The target is a type II toxin-antitoxin system RelE/ParE family toxin from Pseudonocardiaceae, possibly a single domain of it: MTYSVKVLRPARKVLEKLARAQPKHAEAIEDAIEDLAEEPRPRCGKPLTGVPGVWRIRVGGYRVCYTINDGELLVLVVTISTRDDVYQMLRRYLGQ

The starting binder is an antibody Fv: VH: QVQLQQSGSELVRPGASVKLSCKASGYTFTRYYMHWVKQRPGQGLEWIGTIHPRFGGTYYDEKFKNKATLTVDTSSSTAFMQLSSLTSEDSAVYFCTRQHVFGPPIDDKGYWGQGTLVTVSA VL: QAVVTQESALTTSPGETVTLTCRSSTGAVTEGQDANWVQEKPDHFFTGLIGDTSDRYPGVPARFSGSLIGHKAALTITGAQTEDESVYFCALYHNIRFVFGGGTKLTVL

The predicted pose of the binder on its target:
Amino acid sequence: MTYSVKVLRPARKVLEKLARAQPKHAEAIEDAIEDLAEEPRPRCGKPLTGVPGVWRIRVGGYRVCYTINDGELLVLVVTISTRDDVYQMLRRYLGQ
Amino acid sequence: QVQLQQSGSELVRPGASVKLSCKASGYTFTRYYMHWVKQRPGQGLEWIGTIHPRFGGTYYDEKFKNKATLTVDTSSSTAFMQLSSLTSEDSAVYFCTRQHVFGPPIDDKGYWGQGTLVTVSA
Amino acid sequence: QAVVTQESALTTSPGETVTLTCRSSTGAVTEGQDANWVQEKPDHFFTGLIGDTSDRYPGVPARFSGSLIGHKAALTITGAQTEDESVYFCALYHNIRFVFGGGTKLTVL
Repeated sequence: MTYSVKVLRPARKVLEKLARAQPKHAEAIEDAIEDLAEEPRPRCGKPLTGVPGVWRIRVGGYRVCYTINDGELLVLVVTISTRDDVYQMLRRYLGQ
Repeated sequence: QVQLQQSGSELVRPGASVKLSCKASGYTFTRYYMHWVKQRPGQGLEWIGTIHPRFGGTYYDEKFKNKATLTVDTSSSTAFMQLSSLTSEDSAVYFCTRQHVFGPPIDDKGYWGQGTLVTVSA
Repeated sequence: QAVVTQESALTTSPGETVTLTCRSSTGAVTEGQDANWVQEKPDHFFTGLIGDTSDRYPGVPARFSGSLIGHKAALTITGAQTEDESVYFCALYHNIRFVFGGGTKLTVL
């Protein structure tokens, strides 16, 4: 069962900046995001502690945080960041 | 430079099949969905279906799931659509258009192929 | 299965603001339906204008904007120009599926 993937604008901006600076690292992150279409709950992923409904995977020094809607078959990537500020970025996107 | 180059016009008889192509260049073929769209004169656009070129997954509008078959050849960056059991209702211009698999990318220009005319005539 | 409805034709004048709308038969158009707007110029020349309801593709003039208004998707042309005379298609996108509207013929006189 294949999910659609949508990468929200804040996360897309991170990918665009990273693609200019470190294109192979950006490609690895993009591949990991696209793989969520075939398996939204990969072995390397887990629920993000303290943020209900948000999952994360790690690619290098980056955290990819996303939501899963099984009813709509949708993976929504909400942030991509280095690990230490992920809660602050999610608060801004989610409004709390 | 991004291009979607479609194959030439087809004149075919009812009951036959036709295979249309859409050759992509100037971008990473496997990172973009390929959509196919039908336009008949005086009628709007109809989405036929979509193929994910990396995984090969296909999605069809209900009207076309027994009419159209979408495939890709990633080594040639080419998408294909086969239309089967042709009737006069299949006479139309057919377009390919791409979409980034992460949704509309800010740096994309919404590229469409030039269209392929299919005429089904007895 | 949804039917997407657009005005069949609209007329405006150079410099005026015109809004095209896009309605779904299944209910209100929301952010989840990722409204897209496509312009068709003569000889089947299609250009994407707007994706994800309001995201203007690069190179699209700033006079084009997309929004949600009154449970419909909307394309607004602020300060219409004669070259904006075209057919405009709305497409609603959800779960890798599109439903196109019938298109709006815009005349600029």

Residues are numbered sequentially along each chain, not by an antibody convention. All structures and effects here are computational, and each outcome reflects a model's assessment of the interface rather than an experiment.

The site spans a strand near the target's N-terminus (Ser4 to Val7), a helical stretch that includes Arg9, Arg12 and Leu15, and an acidic helical face running from Glu27 to Glu38. In the starting design, heavy-chain Arg31 and Arg54 form salt bridges with the acidic face, while light-chain aspartates pair with the target's Lys6, Arg9 and Arg12. Heavy-chain Phe102 lies between these regions, against the target's Val7, Leu15 and Ile33. Each step is compared with the baseline, the best design up to that point.

## Step 1: heavy-chain 104 and 107, light-chain 96

Heavy-chain Pro104→Ile and Asp107→Asn are made together with light-chain Ile96→Phe, and predicted binding is stronger. In CDR-H3, Ile104 keeps the backbone hydrogen bond that proline makes to the target's Arg12. Asn107 only grazes the target's Glu16, removing a close approach of like charges. In CDR-L3, Phe96 rests on the target's Thr2 and Tyr3, whereas isoleucine lies against Ser4. Reduced repulsion and better packing could both contribute, but this step cannot separate them. All three edits enter the baseline.

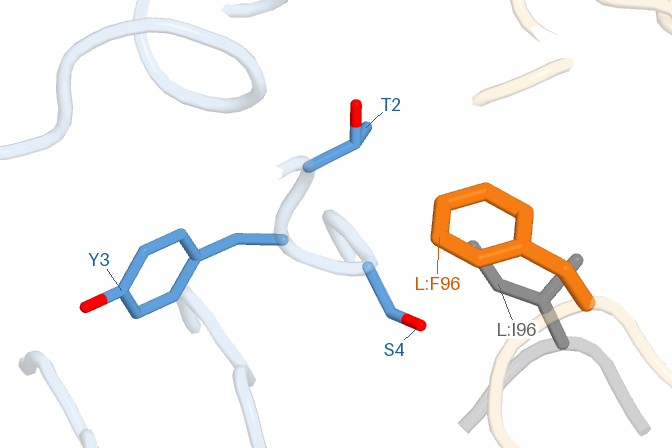
Light-chain Ile96→Phe beside the target's Thr2, Tyr3 and Ser4, with the old side chain in gray, the new one in orange and target residues in blue. In every panel, a dashed line is a polar contact in that particular model; the text goes by what most predictions agree on, which may be fewer bonds.

## Step 2: heavy-chain 102

The edit Phe102→Leu in heavy-chain CDR-H3 is predicted to be deleterious. Leucine retains the target's Val5, Val7, Glu30 and Ile33 but no longer reaches Leu15 or Glu34. Heavy-chain Ile104 picks up Leu15, while heavy-chain Arg31 trades its salt bridge with Glu34 for one with Glu27. The smaller side chain may fill the patch less well in this pose, and phenylalanine stays.

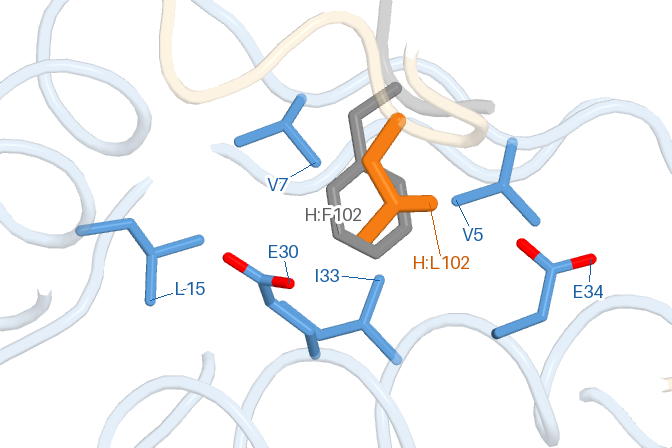
Heavy-chain Phe102→Leu among the target's Val5, Val7, Leu15, Glu30, Ile33 and Glu34.

## Step 3: light-chain 96

With light-chain Phe96→Leu, predicted binding is weaker. Leucine still meets the target's Thr2 but loses Tyr3, which suggests that the broad ring covers this terminal segment better than a branched aliphatic group does. The baseline is unchanged.

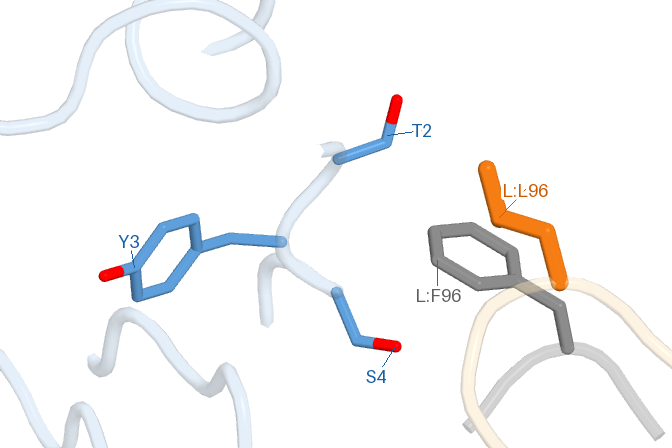
Light-chain Phe96→Leu with the target's Thr2, Tyr3 and Ser4.

## Step 4: heavy-chain 103

Heavy-chain Gly103→Ile, in CDR-H3, weakens predicted binding. Glycine has only marginal contact with the target's Arg12, and isoleucine has equally marginal contact with Val5 and Lys6, so the contacts explain little. A β-branched residue may restrict a loop conformation that glycine allows. The edit is discarded.

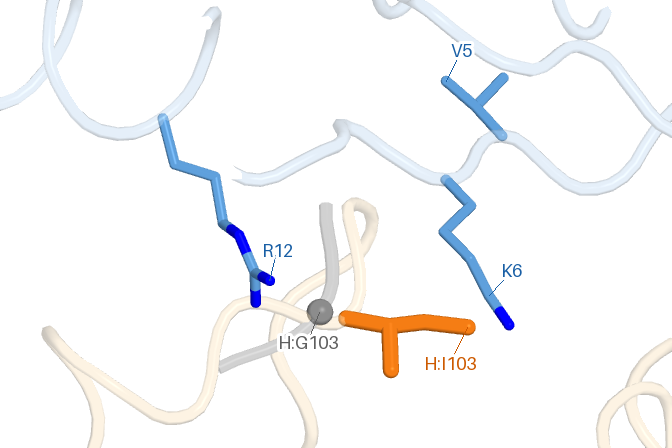
Heavy-chain Gly103→Ile near the target's Val5, Lys6 and Arg12.

## Step 5: heavy-chain 55

In heavy-chain CDR-H2, Phe55→Leu is predicted to be deleterious. The ring lies against the target's Glu34 and Glu38, whereas leucine merely brushes these residues and Asp35. Glutamates offer nonpolar methylene groups as well as charge, and a flat ring probably covers them more effectively. Phe55 is retained.

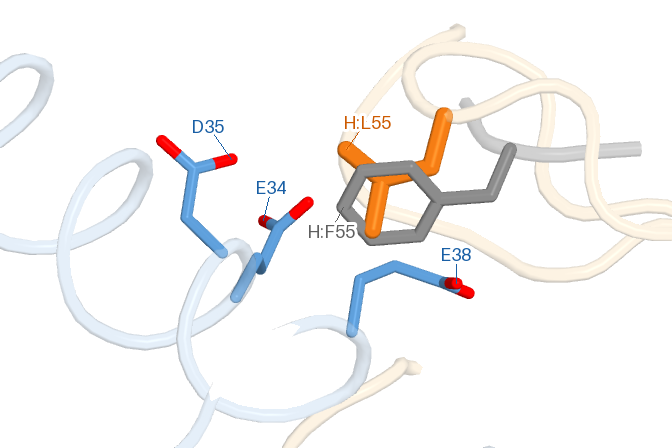
Heavy-chain Phe55→Leu beside the target's Glu34, Asp35 and Glu38.

## Step 6: light-chain 96

Light-chain Phe96→Ile restores the starting residue, and predicted binding is weaker. Contact moves from the target's Thr2 and Tyr3 back to Ser4, and heavy-chain Phe102 loses its packing against the target's Val5. Because the other edits of step 1 remain in place, this comparison shows that Phe96 makes a predicted contribution of its own. It stays in the baseline.

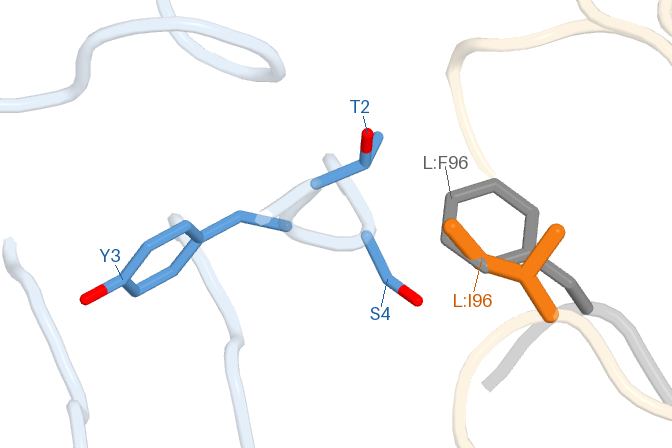
Light-chain Phe96→Ile with the target's Thr2, Tyr3 and Ser4.

## Step 7: heavy-chain 31

After heavy-chain Arg31→Lys, in CDR-H1, predicted binding is much weaker. Lysine preserves the salt bridges with the target's Glu30, Asp31 and Glu34, but not the packing against Glu30. Nearby, heavy-chain His52 loses its hydrogen bond and packing with Glu34, and heavy-chain Arg54 loses a hydrogen bond to the backbone of Asp31. Charge alone appears insufficient, perhaps because the planar guanidinium group also helps position the neighbouring contacts. Arginine is kept.

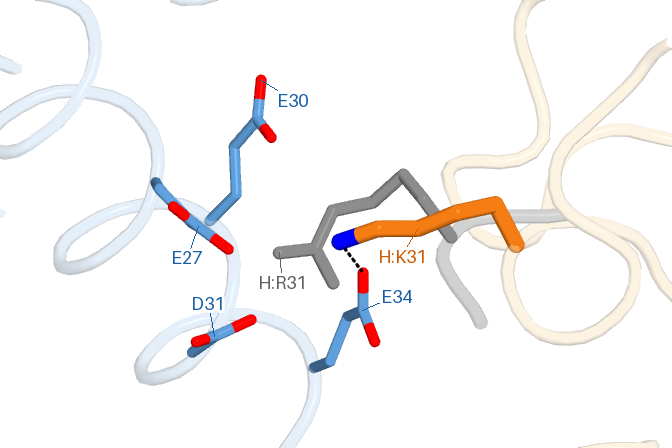
Heavy-chain Arg31→Lys facing the target's Glu27, Glu30, Asp31 and Glu34.

## Step 8: heavy-chain 57

Heavy-chain Gly57→Leu, in CDR-H2, is predicted to be beneficial. Glycine has no consistent contact with the target, whereas leucine reaches its Thr2, and the pose shifts. Heavy-chain Phe55 gains packing against the target's Thr2 and Ala37, and heavy-chain Tyr59 forms a hydrogen bond to Ser4. In exchange, heavy-chain His52 loses packing with Glu34, and heavy-chain Arg54 loses its packing and backbone hydrogen bond with Asp31. The benefit plausibly comes from this broader engagement of the target's N-terminus. Leu57 joins the baseline.

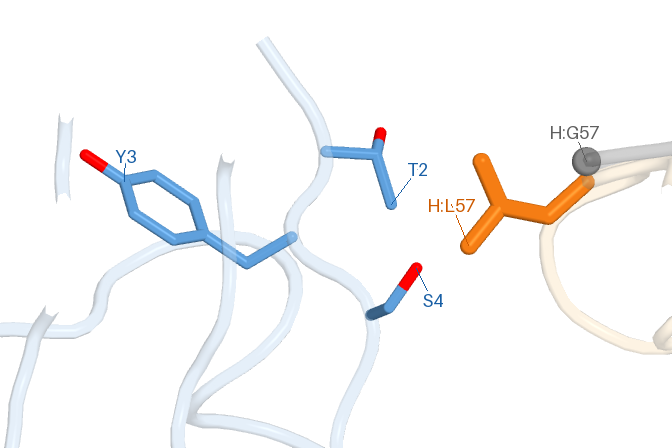
Heavy-chain Gly57→Leu near the target's Thr2, Tyr3 and Ser4, with the old binder laid onto the new pose.

## Step 9: heavy-chain 103

Predicted binding is much weaker with heavy-chain Gly103→Gln. The model cannot place this binder reliably, so there are no new contacts to set against glycine's faint one with the target's Arg12. Since both a hydrophobic and a polar replacement fare worse, the loop may need glycine's flexibility or small size. Gly103 remains.

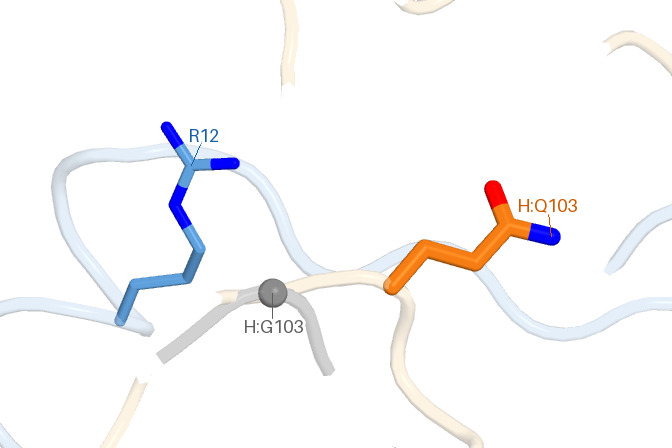
Heavy-chain Gly103→Gln and the target's Arg12.

## Step 10: heavy-chain 102

Heavy-chain Phe102→Leu is now made on the baseline containing Leu57, and predicted binding is stronger. Here both side chains contact the target's Val7, Glu30, Ile33 and Glu34, so leucine gives up no partner. Heavy-chain His100 gains a hydrogen bond to Glu30, heavy-chain Arg31 gains packing against Glu27, and heavy-chain Leu57 moves from Thr2 to Ser4.

The same edit is unfavorable in step 2, and the two baselines differ only at heavy-chain position 57. The shifted pose apparently removes the ring's advantage, which illustrates how a rejected edit can become useful once its surroundings change. Leu102 is carried forward.

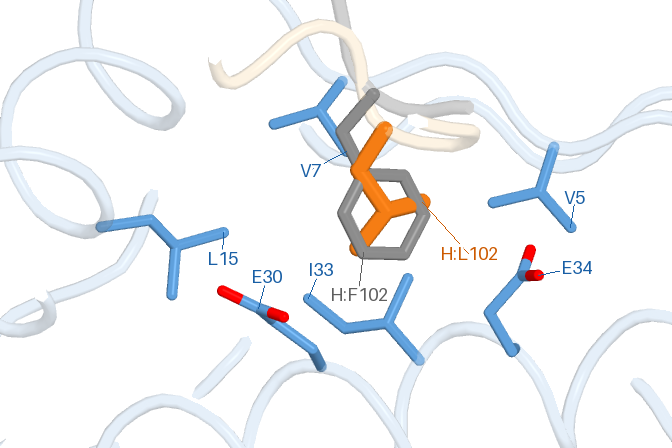
Heavy-chain Phe102→Leu with the target's Val5, Val7, Leu15, Glu30, Ile33 and Glu34.

## Step 11: heavy-chain 59, 104 and 105

Together, heavy-chain Tyr59→Leu, Ile104→Ser and Pro105→Phe are predicted to be strongly deleterious. Leu59 lacks a hydroxyl and loses the hydrogen bond to the target's Ser4. Ile104 sits against the target's Arg12, Leu15 and Glu16, while serine only skims Arg12 and Glu16. Phe105 adds Leu15 to proline's contact with Glu16, evidently without compensating. No single edit can be blamed, and none is kept.

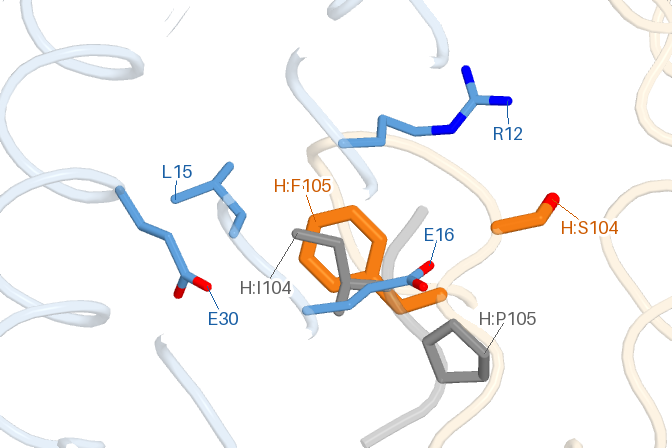
Heavy-chain Ile104→Ser and Pro105→Phe near the target's Arg12, Leu15, Glu16 and Glu30, with the old binder laid onto the new pose.

## Step 12: light-chain 54

Light-chain Ser54→Asn, in CDR-L2, is predicted to be neutral. Both residues hydrogen-bond to the target's Arg9, so either small polar side chain seems adequate. Light-chain Glu31 gains packing against Arg9 without evident benefit, and the baseline keeps serine.

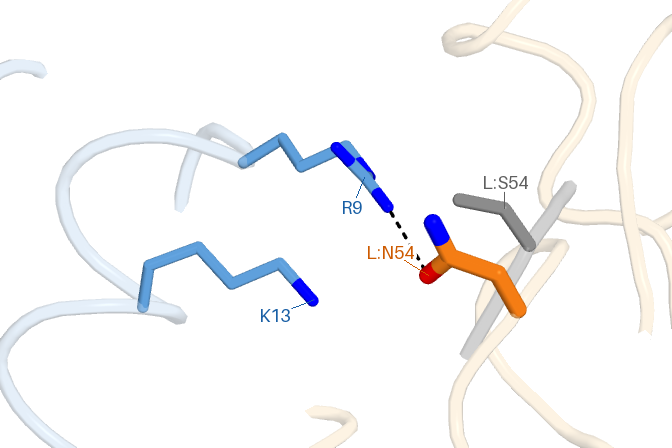
Light-chain Ser54→Asn beside the target's Arg9 and Lys13.

## Step 13: heavy-chain 54

The heavy-chain edit Arg54→Leu makes predicted binding much weaker. Arginine in this CDR-H2 position forms a salt bridge with the target's Asp35, whereas leucine finds no lasting partner. The acidic face likely requires the reach and positive charge that leucine lacks. Arg54 is retained.

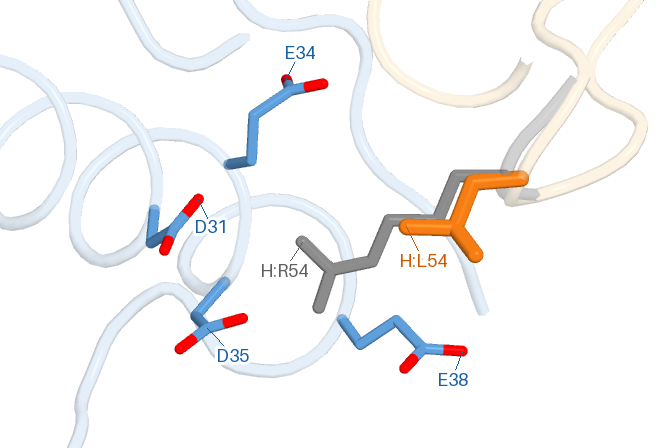
Heavy-chain Arg54→Leu opposite the target's Asp31, Glu34, Asp35 and Glu38.

## Step 14: heavy-chain 55, 104 and 105

When heavy-chain Phe55→Ala, Ile104→Phe and Pro105→His are combined, predicted binding is far weaker. Phe55 covers the target's Thr2, Glu34, Ala37 and Glu38, of which alanine keeps just a trace of Glu38. Phe104 holds the target's Arg12 and Leu15 but exchanges Glu16 for Val7, and His105 loses proline's contact with Glu16. Heavy-chain Leu102 also loses Glu34. Removing the ring at position 55 may be costly, as in step 5, but its share is not isolated here. The baseline stands.

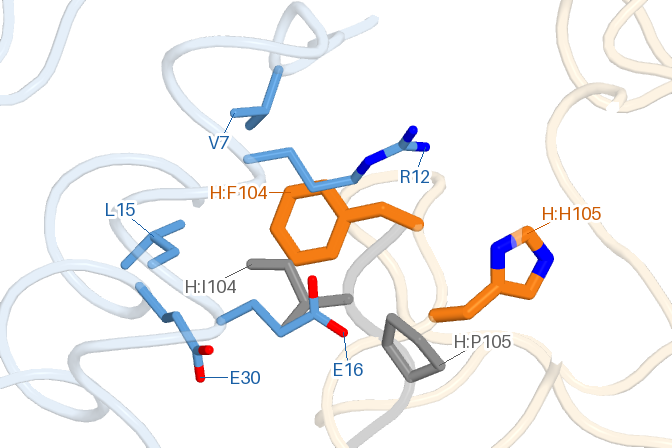
Heavy-chain Ile104→Phe and Pro105→His with the target's Val7, Arg12, Leu15, Glu16 and Glu30.

## Step 15: heavy-chain 102

Heavy-chain Leu102→Met leaves predicted binding essentially unchanged. Methionine keeps the target's Val7, Glu30, Ile33 and Glu34 and extends to Leu15, while heavy-chain His52 regains packing against Glu34. These additions bring no clear gain, suggesting that either aliphatic side chain fills the patch adequately. Leucine stays.

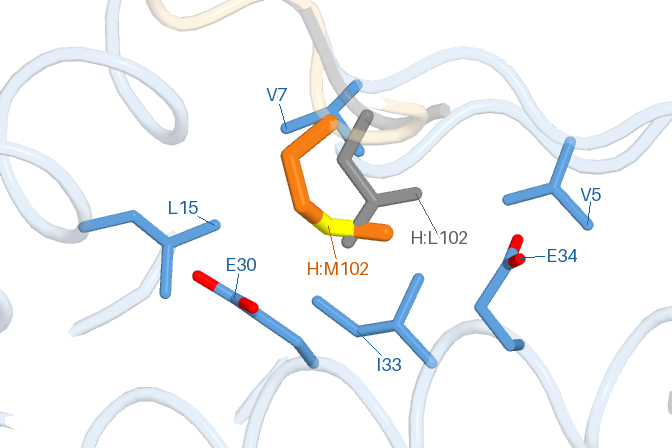
Heavy-chain Leu102→Met among the target's Val5, Val7, Leu15, Glu30, Ile33 and Glu34.

## The final design and the target's preferences

The best design overall is that of step 10: VH: QVQLQQSGSELVRPGASVKLSCKASGYTFTRYYMHWVKQRPGQGLEWIGTIHPRFGLTYYDEKFKNKATLTVDTSSSTAFMQLSSLTSEDSAVYFCTRQHVLGIPINDKGYWGQGTLVTVSA VL: QAVVTQESALTTSPGETVTLTCRSSTGAVTEGQDANWVQEKPDHFFTGLIGDTSDRYPGVPARFSGSLIGHKAALTITGAQTEDESVYFCALYHNFRFVFGGGTKLTVL

It carries heavy-chain Gly57→Leu, Phe102→Leu, Pro104→Ile and Asp107→Asn, with light-chain Ile96→Phe. Its predicted binding is much stronger than that of the starting design, and its interface is modelled with confidence.

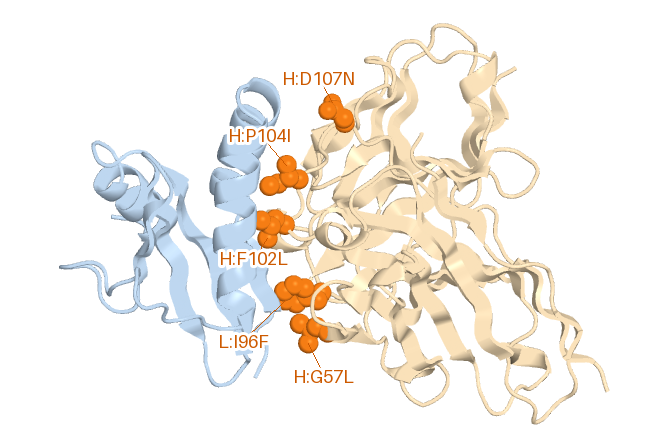
The whole final complex, with the target in pale blue, the binder in pale orange and side chains that differ from the start as orange spheres.

On the target's acidic face, the predictions favor arginines at heavy-chain 31 and 54, paired with Asp31 and Asp35, and an aromatic ring at heavy-chain 55 over Glu34, Ala37 and Glu38. Along the target's N-terminal segment, they favor leucine at heavy-chain 57 and phenylalanine at light-chain 96, which finally rests on Ser4, Val5 and Leu74. The patch around the target's Val7 and Ile33 takes a hydrophobic residue at heavy-chain 102, with leucine or methionine suiting the final pose.

The target's Arg9, Arg12 and Lys13 are met by light-chain Asp34, Asp52 and Asp55, which are not varied, and either serine or asparagine serves at light-chain 54. Heavy-chain Tyr59, Ile104, Pro105 and Asn107 belong to the best design, although their individual contributions are unresolved. The predictions argue against replacing either arginine, even with lysine at position 31, against exchanging the rings at heavy-chain 55 and light-chain 96 for smaller aliphatic groups, and against adding bulk at heavy-chain Gly103.